Side-chain swaps in a minibinder against an HTH arsR-type domain-containing protein

The target, from a bacterial HTH arsR-type domain-containing protein: MAIDRALDSVLSTNSKISIVRLFVARRHDFIASGRGIARLTGITPPAAHTSLKALYNEDILKRDIVGKQHIYRLNTKSRVVKTILVPAFSNEQSVMKDIGAFIKKKLRDKKISADIVSVVLYGSAQTGRGIKKGDVGIAVIVKDAKRVKRIKSVFAEDIAEAFYEYFNAHLDVYLKTKKRFKEMVKNNAPPVSTLMKSYSVIYGKDPRDLER

The starting binder: SEEEIERLKKLAREYIKELKKAIKEMEEVLKKGEPVPYNEVLAYFAASEQVYEAFLDKIYSEDEELKRLAQEALALAYKLDVLLTDIRVRRDD

Predicted structure:
Amino acid sequence: MAIDRALDSVLSTNSKISIVRLFVARRHDFIASGRGIARLTGITPPAAHTSLKALYNEDILKRDIVGKQHIYRLNTKSRVVKTILVPAFSNEQSVMKDIGAFIKKKLRDKKISADIVSVVLYGSAQTGRGIKKGDVGIAVIVKDAKRVKRIKSVFAEDIAEAFYEYFNAHLDVYLKTKKRFKEMVKNNAPPVSTLMKSYSVIYGKDPRDLER
Amino acid sequence: SEEEIERLKKLAREYIKELKKAIKEMEEVLKKGEPVPYNEVLAYFAASEQVYEAFLDKIYSEDEELKRLAQEALALAYKLDVLLTDIRVRRDD
């Protein structure tokens, strides 16, 4: 492994990436056999064996041999692991939190927070499958009809473009007034009916509390 | 040889008993959520590996009882391996 180009070897295959993601997510309290790692990652046993051997030879993983079984653990003392891999994969895992913070910051910077009753993220909370590219949906509930045109414009002309630039994913904005949103909830009208089954509040009131 | 077959049957029965005890212990550990010392976790992996080494190819045995015992031992070894991947491990550093 070239010490100034470590990622070329460590992250050279999807199998290596998946294995490193597993170990970073489980941290230093986790050990597993090659069979266990193949099962947890969905990688074939031969591909897992090849990738684990490579990661061991690169000192990213440590290994103990028990009979013919190889038992692996993350080398948390490695500079590459500590300063690059752990931060990188931890930041990958925090993407939903980062989306929320980004949207809230834009609401403040554009001075539209006071005009907005609620912003919710949906789709992400419905799935243990992650976010599909271009498939980040938010619902924006504004106080009244007077505010719709300005808020729509800010989202379409600024926030959506900045979001795409930063996250490389399309922001889909569903905007309704408080009154209209409440009517759609009452009538069980799509797409609100689906949204109400699974969402996360980014800003403001929980949509279930709008009746007050 | 027939002597070897009977030796393997006896060994399989012993491993089955030990694996059932180990599984029960690990299920209790998972319930409590307490970390297990690293060397103890390795010992449990060693117990499952002994079964794979001795019995993996015995699922093709012409002796029906040895075949059944091998299948049971291997199923238990697999169950233990699954439990061990969920155990919190106390590493020496």

All structures and outcomes here were computed, and none was confirmed by experiment.

Design 1. R88M replaced a binder loop arginine that formed a salt bridge with the target's Asp29. The binder bearing it was predicted to stick less well than the starting design, which served as the reference. No reliable bound arrangement emerged. Methionine keeps much of arginine's length but has no charge, so losing the ion pair was a plausible cause.

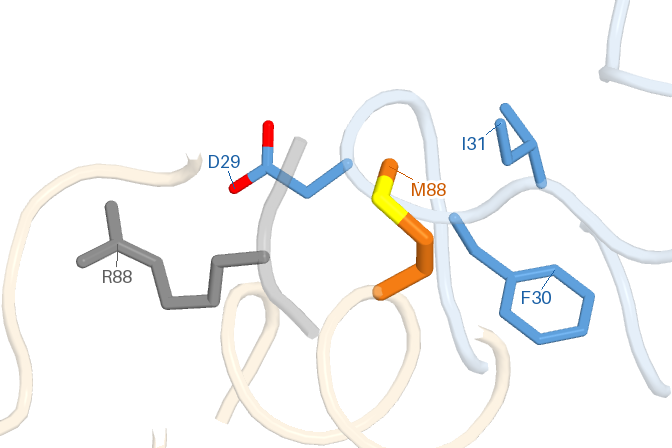
R88M laid onto the earlier design's pose near target Asp29, Phe30 and Ile31, with the old side chain gray, the new one orange and target residues blue. Dashes in these pictures mark polar contacts in a single prediction; a bond that most other predictions lack is treated as absent in the text.

Design 2. Y78F removed the hydroxyl from a tyrosine on the binder's third helix that only grazed the target's Arg39. With this swap, the binder was expected to bind less readily than the reference. It could not be placed on the target with confidence, and so faint an original contact did not explain the loss.

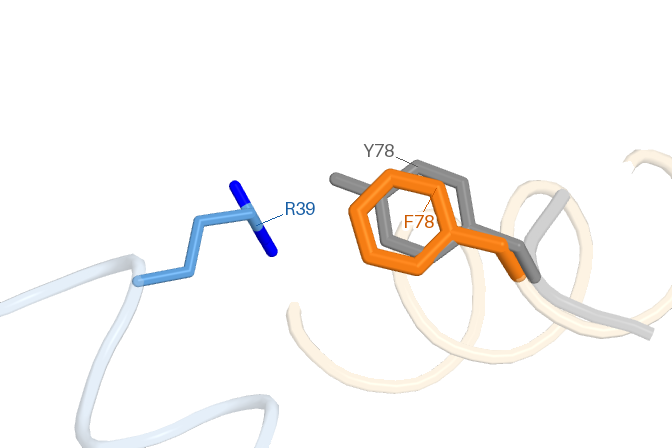
Y78F beside target Arg39.

Design 3. A46T put a branched, polar side chain on the binder's second helix, where alanine had lightly brushed the target's Val66. On this prediction, binding was weaker, and the complex was poorly defined. Threonine may have crowded Val66, or suited the helix less well than alanine.

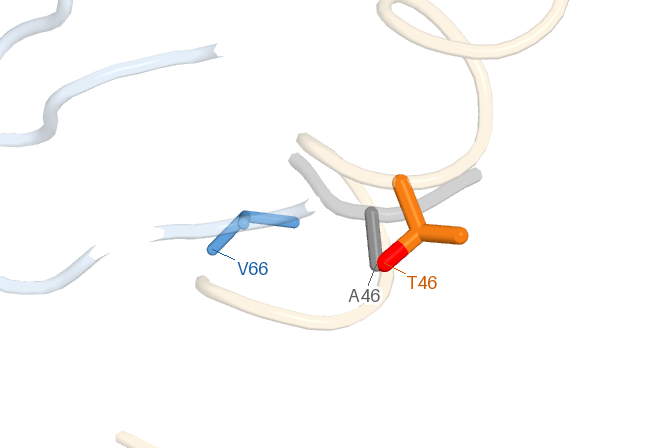
A46T beside target Val66.

Design 4. L42F and R91D came together. The binder's Leu42 had rested against Asp64, Val66 and Ile71 on the target's strands. Its loop residue Arg91 had hydrogen-bonded to the backbone of target His28 and Leu74, and lay against His28 and the like-charged Arg73. The double variant was predicted to hold the target less well than the reference and had no dependable pose. A ring too bulky for the leucine's site, or the loss of the arginine's hydrogen bonds, could each have been responsible.

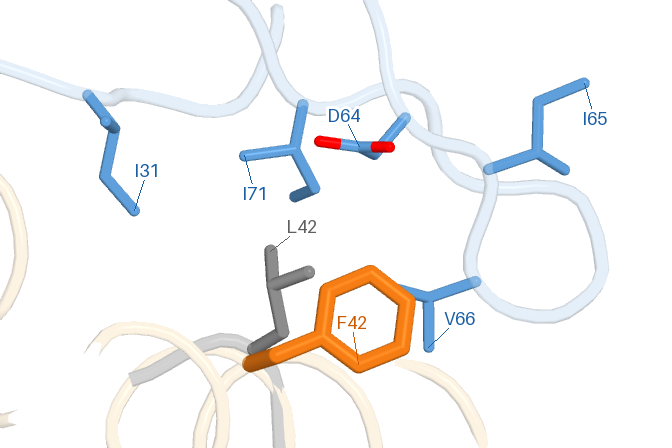
L42F among target Ile31, Asp64, Val66 and Ile71.

Design 5. E49A trimmed a second-helix glutamate that paired with the target's Arg35, lay along its Gly67, Lys68 and Gln69, and hydrogen-bonded to the Lys68 backbone. The modelled binder bound about as before, and the swap was not kept. Alanine touched only Gln69, and the binder's Asp81 also lost its salt bridge to Arg35. Meanwhile, binder Phe45, Tyr52 and Thr85 picked up contacts with target Ala32, Gln69 and Phe30, respectively, which may have compensated.

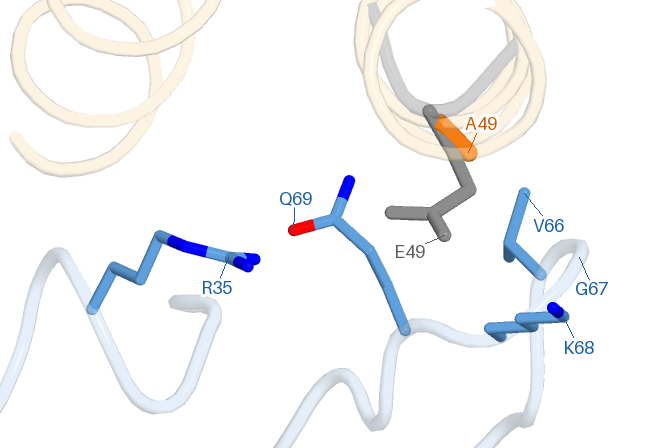
E49A near target Arg35, Gly67, Lys68 and Gln69.

Design 6. Y38N shortened a second-helix tyrosine that leaned on the target's Ile31, Asp64 and Arg73 and hydrogen-bonded to the latter two. The calculation pointed to weaker binding, with no trustworthy placement of the binder. Asparagine can form hydrogen bonds, but was probably too short to reach the same partners.

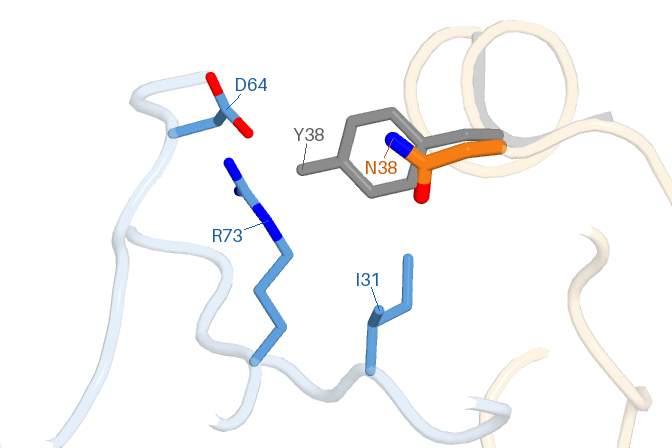
Y38N laid onto the earlier design's pose near target Ile31, Asp64 and Arg73.

Design 7. L56E and R91F were made together. The binder's Leu56, on the second helix, had no consistent target contact, while Arg91 held the backbone of target His28 and Leu74 and sat close to Arg73. This binder was predicted to stick better and became the reference, carrying both swaps forward. Glu56 just reached the target's Arg35, and Phe91 settled against its Asp29, Ile31 and Arg73. The binder's Arg88 moved up against target Arg27 despite their like charges. Binder Tyr38 lost its packing against Arg73, Asp81 its salt bridge to Arg35, and Thr85 its backbone hydrogen bond to Arg26. The ring may have relieved repulsion from Arg73, and the glutamate may have suited the positive charge of Arg35, but their contributions could not be separated.

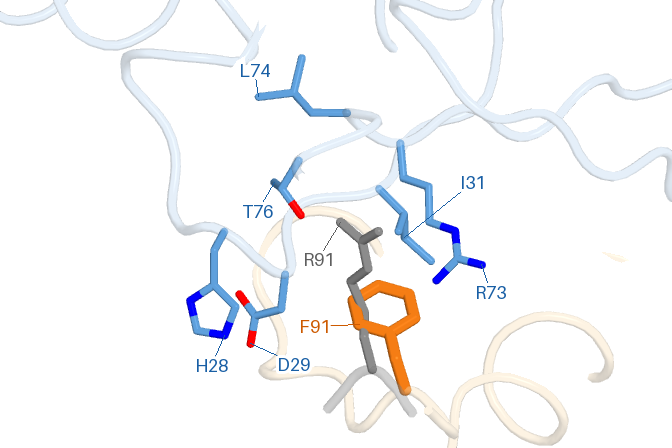
R91F among target His28, Asp29, Ile31, Arg73 and Leu74.

Design 8. V89M lengthened a binder loop valine that touched the target's Ile31 and made a backbone hydrogen bond to its Asp29. The variant was expected to bind far less readily than the reference, and no convincing complex formed. Valine favors an extended backbone, so a longer, more flexible side chain may have unsettled this backbone pairing or crowded Ile31.

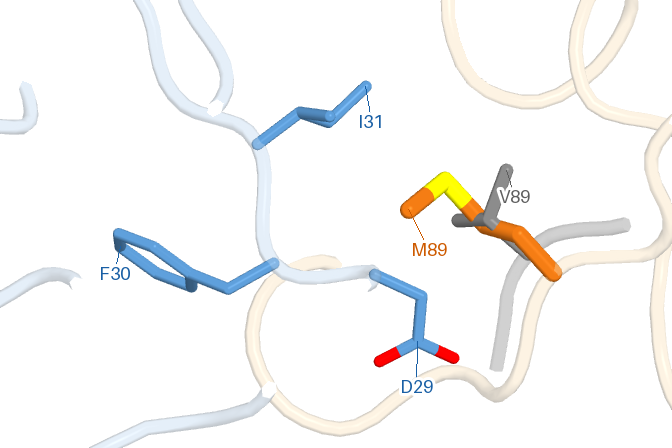
V89M beside target Asp29, Phe30 and Ile31.

Design 9. Y78F was tried again, now in a reference whose Tyr78 lay more fully against the target's Arg39. Predicted binding was essentially no different, and the tyrosine stayed. Phenylalanine made the same contact, suggesting that the ring sufficed here. The contrast with design 2 implied that the swap's effect depended on the rest of the binder.

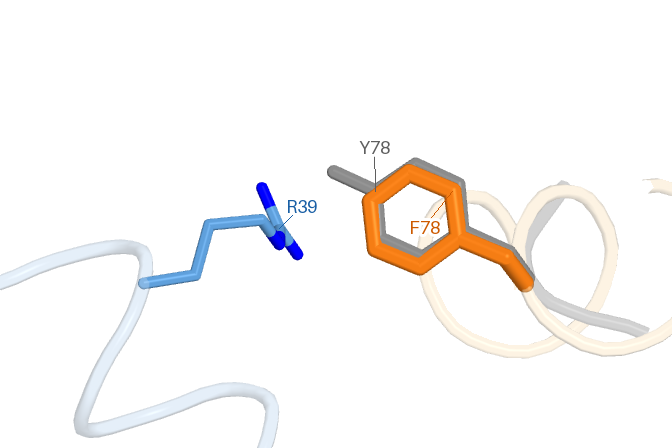
Y78F next to target Arg39.

Design 10. F45G removed a second-helix ring that sat against the target's Ile31, Ser33 and Ile71. The resulting binder was predicted to stick far worse than the reference and could not be positioned reliably. Glycine would have left the two isoleucines uncovered and probably loosened the helix as well.

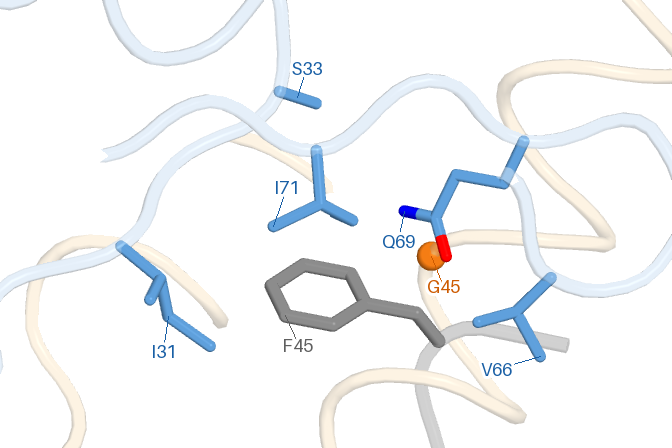
F45G near target Ile31, Ser33 and Ile71.

Design 11. Y38R was combined with T85M. The binder's Tyr38 had touched target Ile31 and hydrogen-bonded to Asp64, while Thr85, on the third helix, had touched target Phe30. In the model, the binder bound about as readily as the reference, and neither swap was kept. Arg38 formed a salt bridge with Asp64, but gave up Ile31 and brought its charge near the target's Arg73. Met85 spread across target Phe30, Ala32, Gly36 and Leu40. Gains and losses may have cancelled, or both swaps may have been neutral.

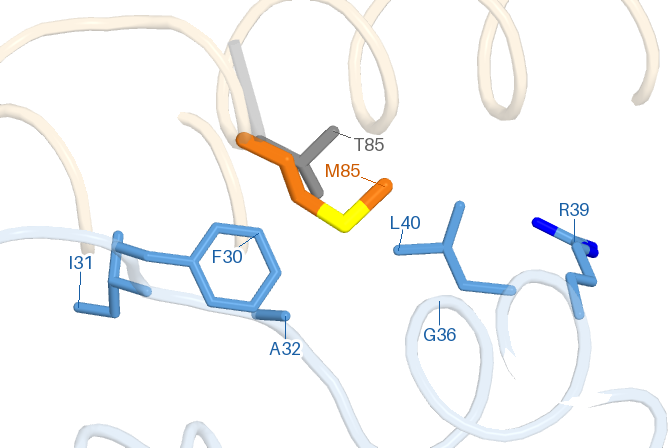
T85M among target Phe30, Ala32, Gly36 and Leu40.

Design 12. V89R put a long, charged side chain in place of the binder valine that lay against target Ile31 and bonded through its backbone to Asp29. On this prediction, binding was far weaker, with no credible pose. Since neutral methionine had also fared badly, shape seemed a likelier cause than charge alone.

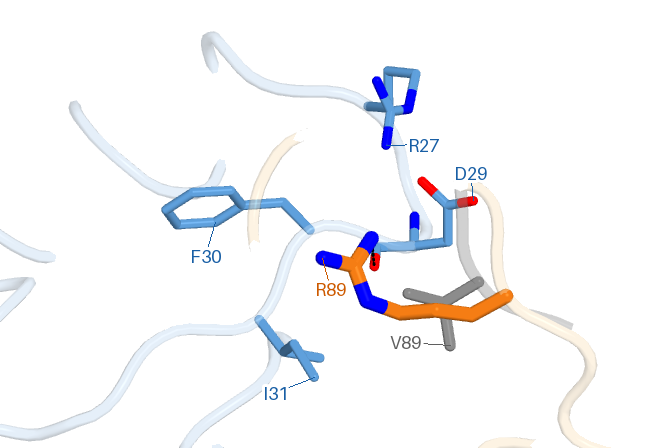
V89R near target Arg27, Asp29, Phe30 and Ile31.

Design 13. E49D shortened the binder's Glu49 by one methylene; in the current reference, it touched only the target's Gln69. The binder bearing aspartate was predicted to stick better and became the reference. Asp49 kept that contact and hydrogen-bonded to the backbone of target Lys68 and Gln69, while the binder's Tyr52 also came against Gln69. The shorter side chain apparently held its carboxylate at a good distance from this loop's backbone amides.

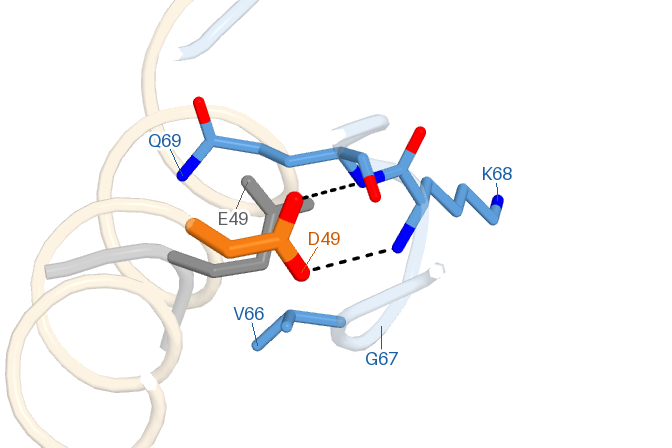
E49D beside target Gly67, Lys68 and Gln69.

Design 14. D49L exchanged that aspartate, with its hydrogen bonds to the target's Lys68 and Gln69 backbone, for a nonpolar residue of similar shape. The variant was computed to bind far less readily. Leucine touched both residues but could hydrogen-bond to neither. The binder's Ser48 also lost its hydrogen bond to Gln69, and its Tyr52 and Glu53 lost contact with Gln69 and Lys68, respectively. Alanine had been tolerated in place of glutamate earlier, so the damage probably combined the loss of aspartate's bonds with greasy bulk against a polar backbone.

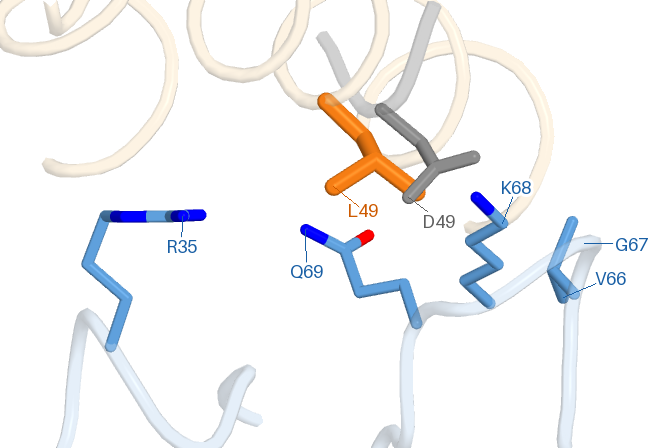
D49L beside target Gly67, Lys68 and Gln69.

Design 15. T85E placed an acid on the binder's third helix, where threonine had touched the target's Phe30 and Ala32. Predicted binding was stronger, and this design became the reference. Glu85 stayed against Phe30 and formed a salt bridge with target Arg39, although it left Ala32 and the binder's Phe45 lost touch with target Ser33. The ion pair was the likely gain. Methionine's broader contact had brought no net benefit, though it was only tried alongside Y38R.

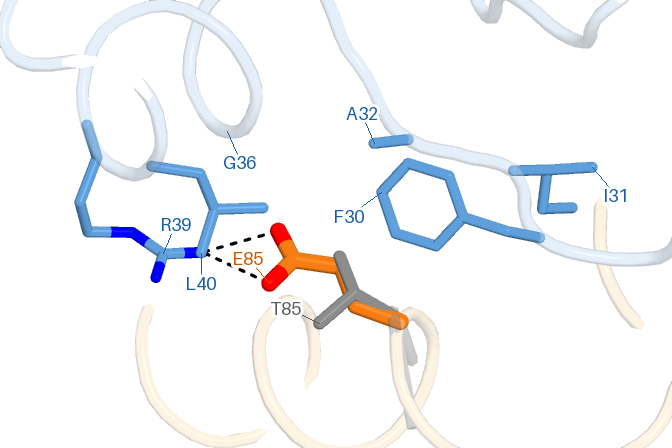
T85E near target Phe30, Ala32 and Arg39.

Design 16. V82I added a methyl group to a third-helix binder valine that only skimmed the target's Arg39. The binder was predicted to stick about as well as the reference, and valine was retained. Isoleucine met Arg39 more fully, but extra nonpolar contact with a charged side chain apparently added little.

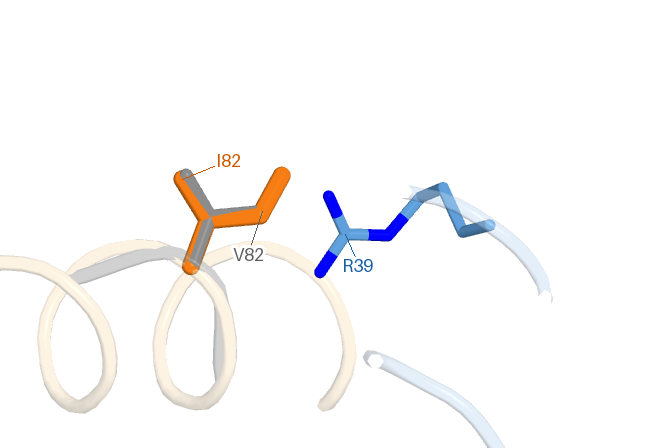
V82I beside target Arg39.

The best binder overall was design 15, which carried E49D, L56E, T85E and R91F. Its modelled interface was confident, and it was predicted to bind far better than the starting design.

Its sequence: SEEEIERLKKLAREYIKELKKAIKEMEEVLKKGEPVPYNEVLAYFAASDQVYEAFEDKIYSEDEELKRLAQEALALAYKLDVLLEDIRVRFDD

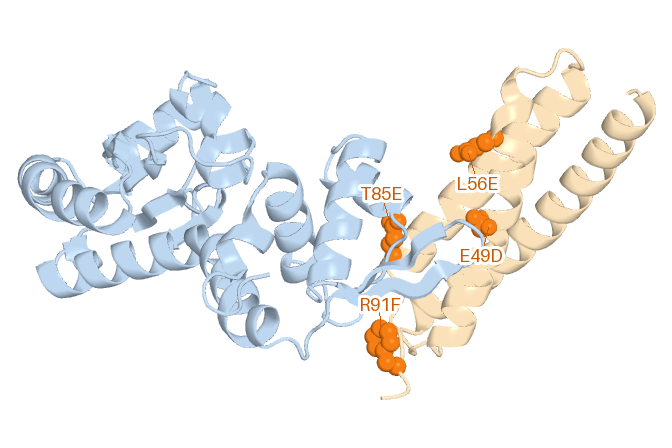
The whole final complex, with the target pale blue, the binder pale orange and side chains that differ from the start shown as orange spheres.

The predictions favored a nonpolar core, with binder Tyr38, Val41, Leu42 and Phe45 covering the target's Ile31, Val66 and Ile71. Position 45 appeared to need bulk, and position 38 a side chain long enough to reach target Asp64. Around that core they favored well-placed acids: Asp49 for the backbone of target Lys68 and Gln69, Glu85 for Arg39, and possibly Glu56, which formed a salt bridge with Arg35 in the final model. In the binder's loop, they favored Arg88 and a compact Val89 against target Asp29. Phe91 lay beside target Ile31 and Arg73, though its benefit was seen only together with Glu56.

The swaps to avoid, on these predictions, were long side chains at binder position 89, glycine at 45, leucine at 49 and, in the starting binder at least, methionine at 88, asparagine at 38, threonine at 46, phenylalanine at 78 and the L42F and R91D pair. Added nonpolar contact around target Arg39 brought no clear predicted gain, whereas an acid that paired with it did.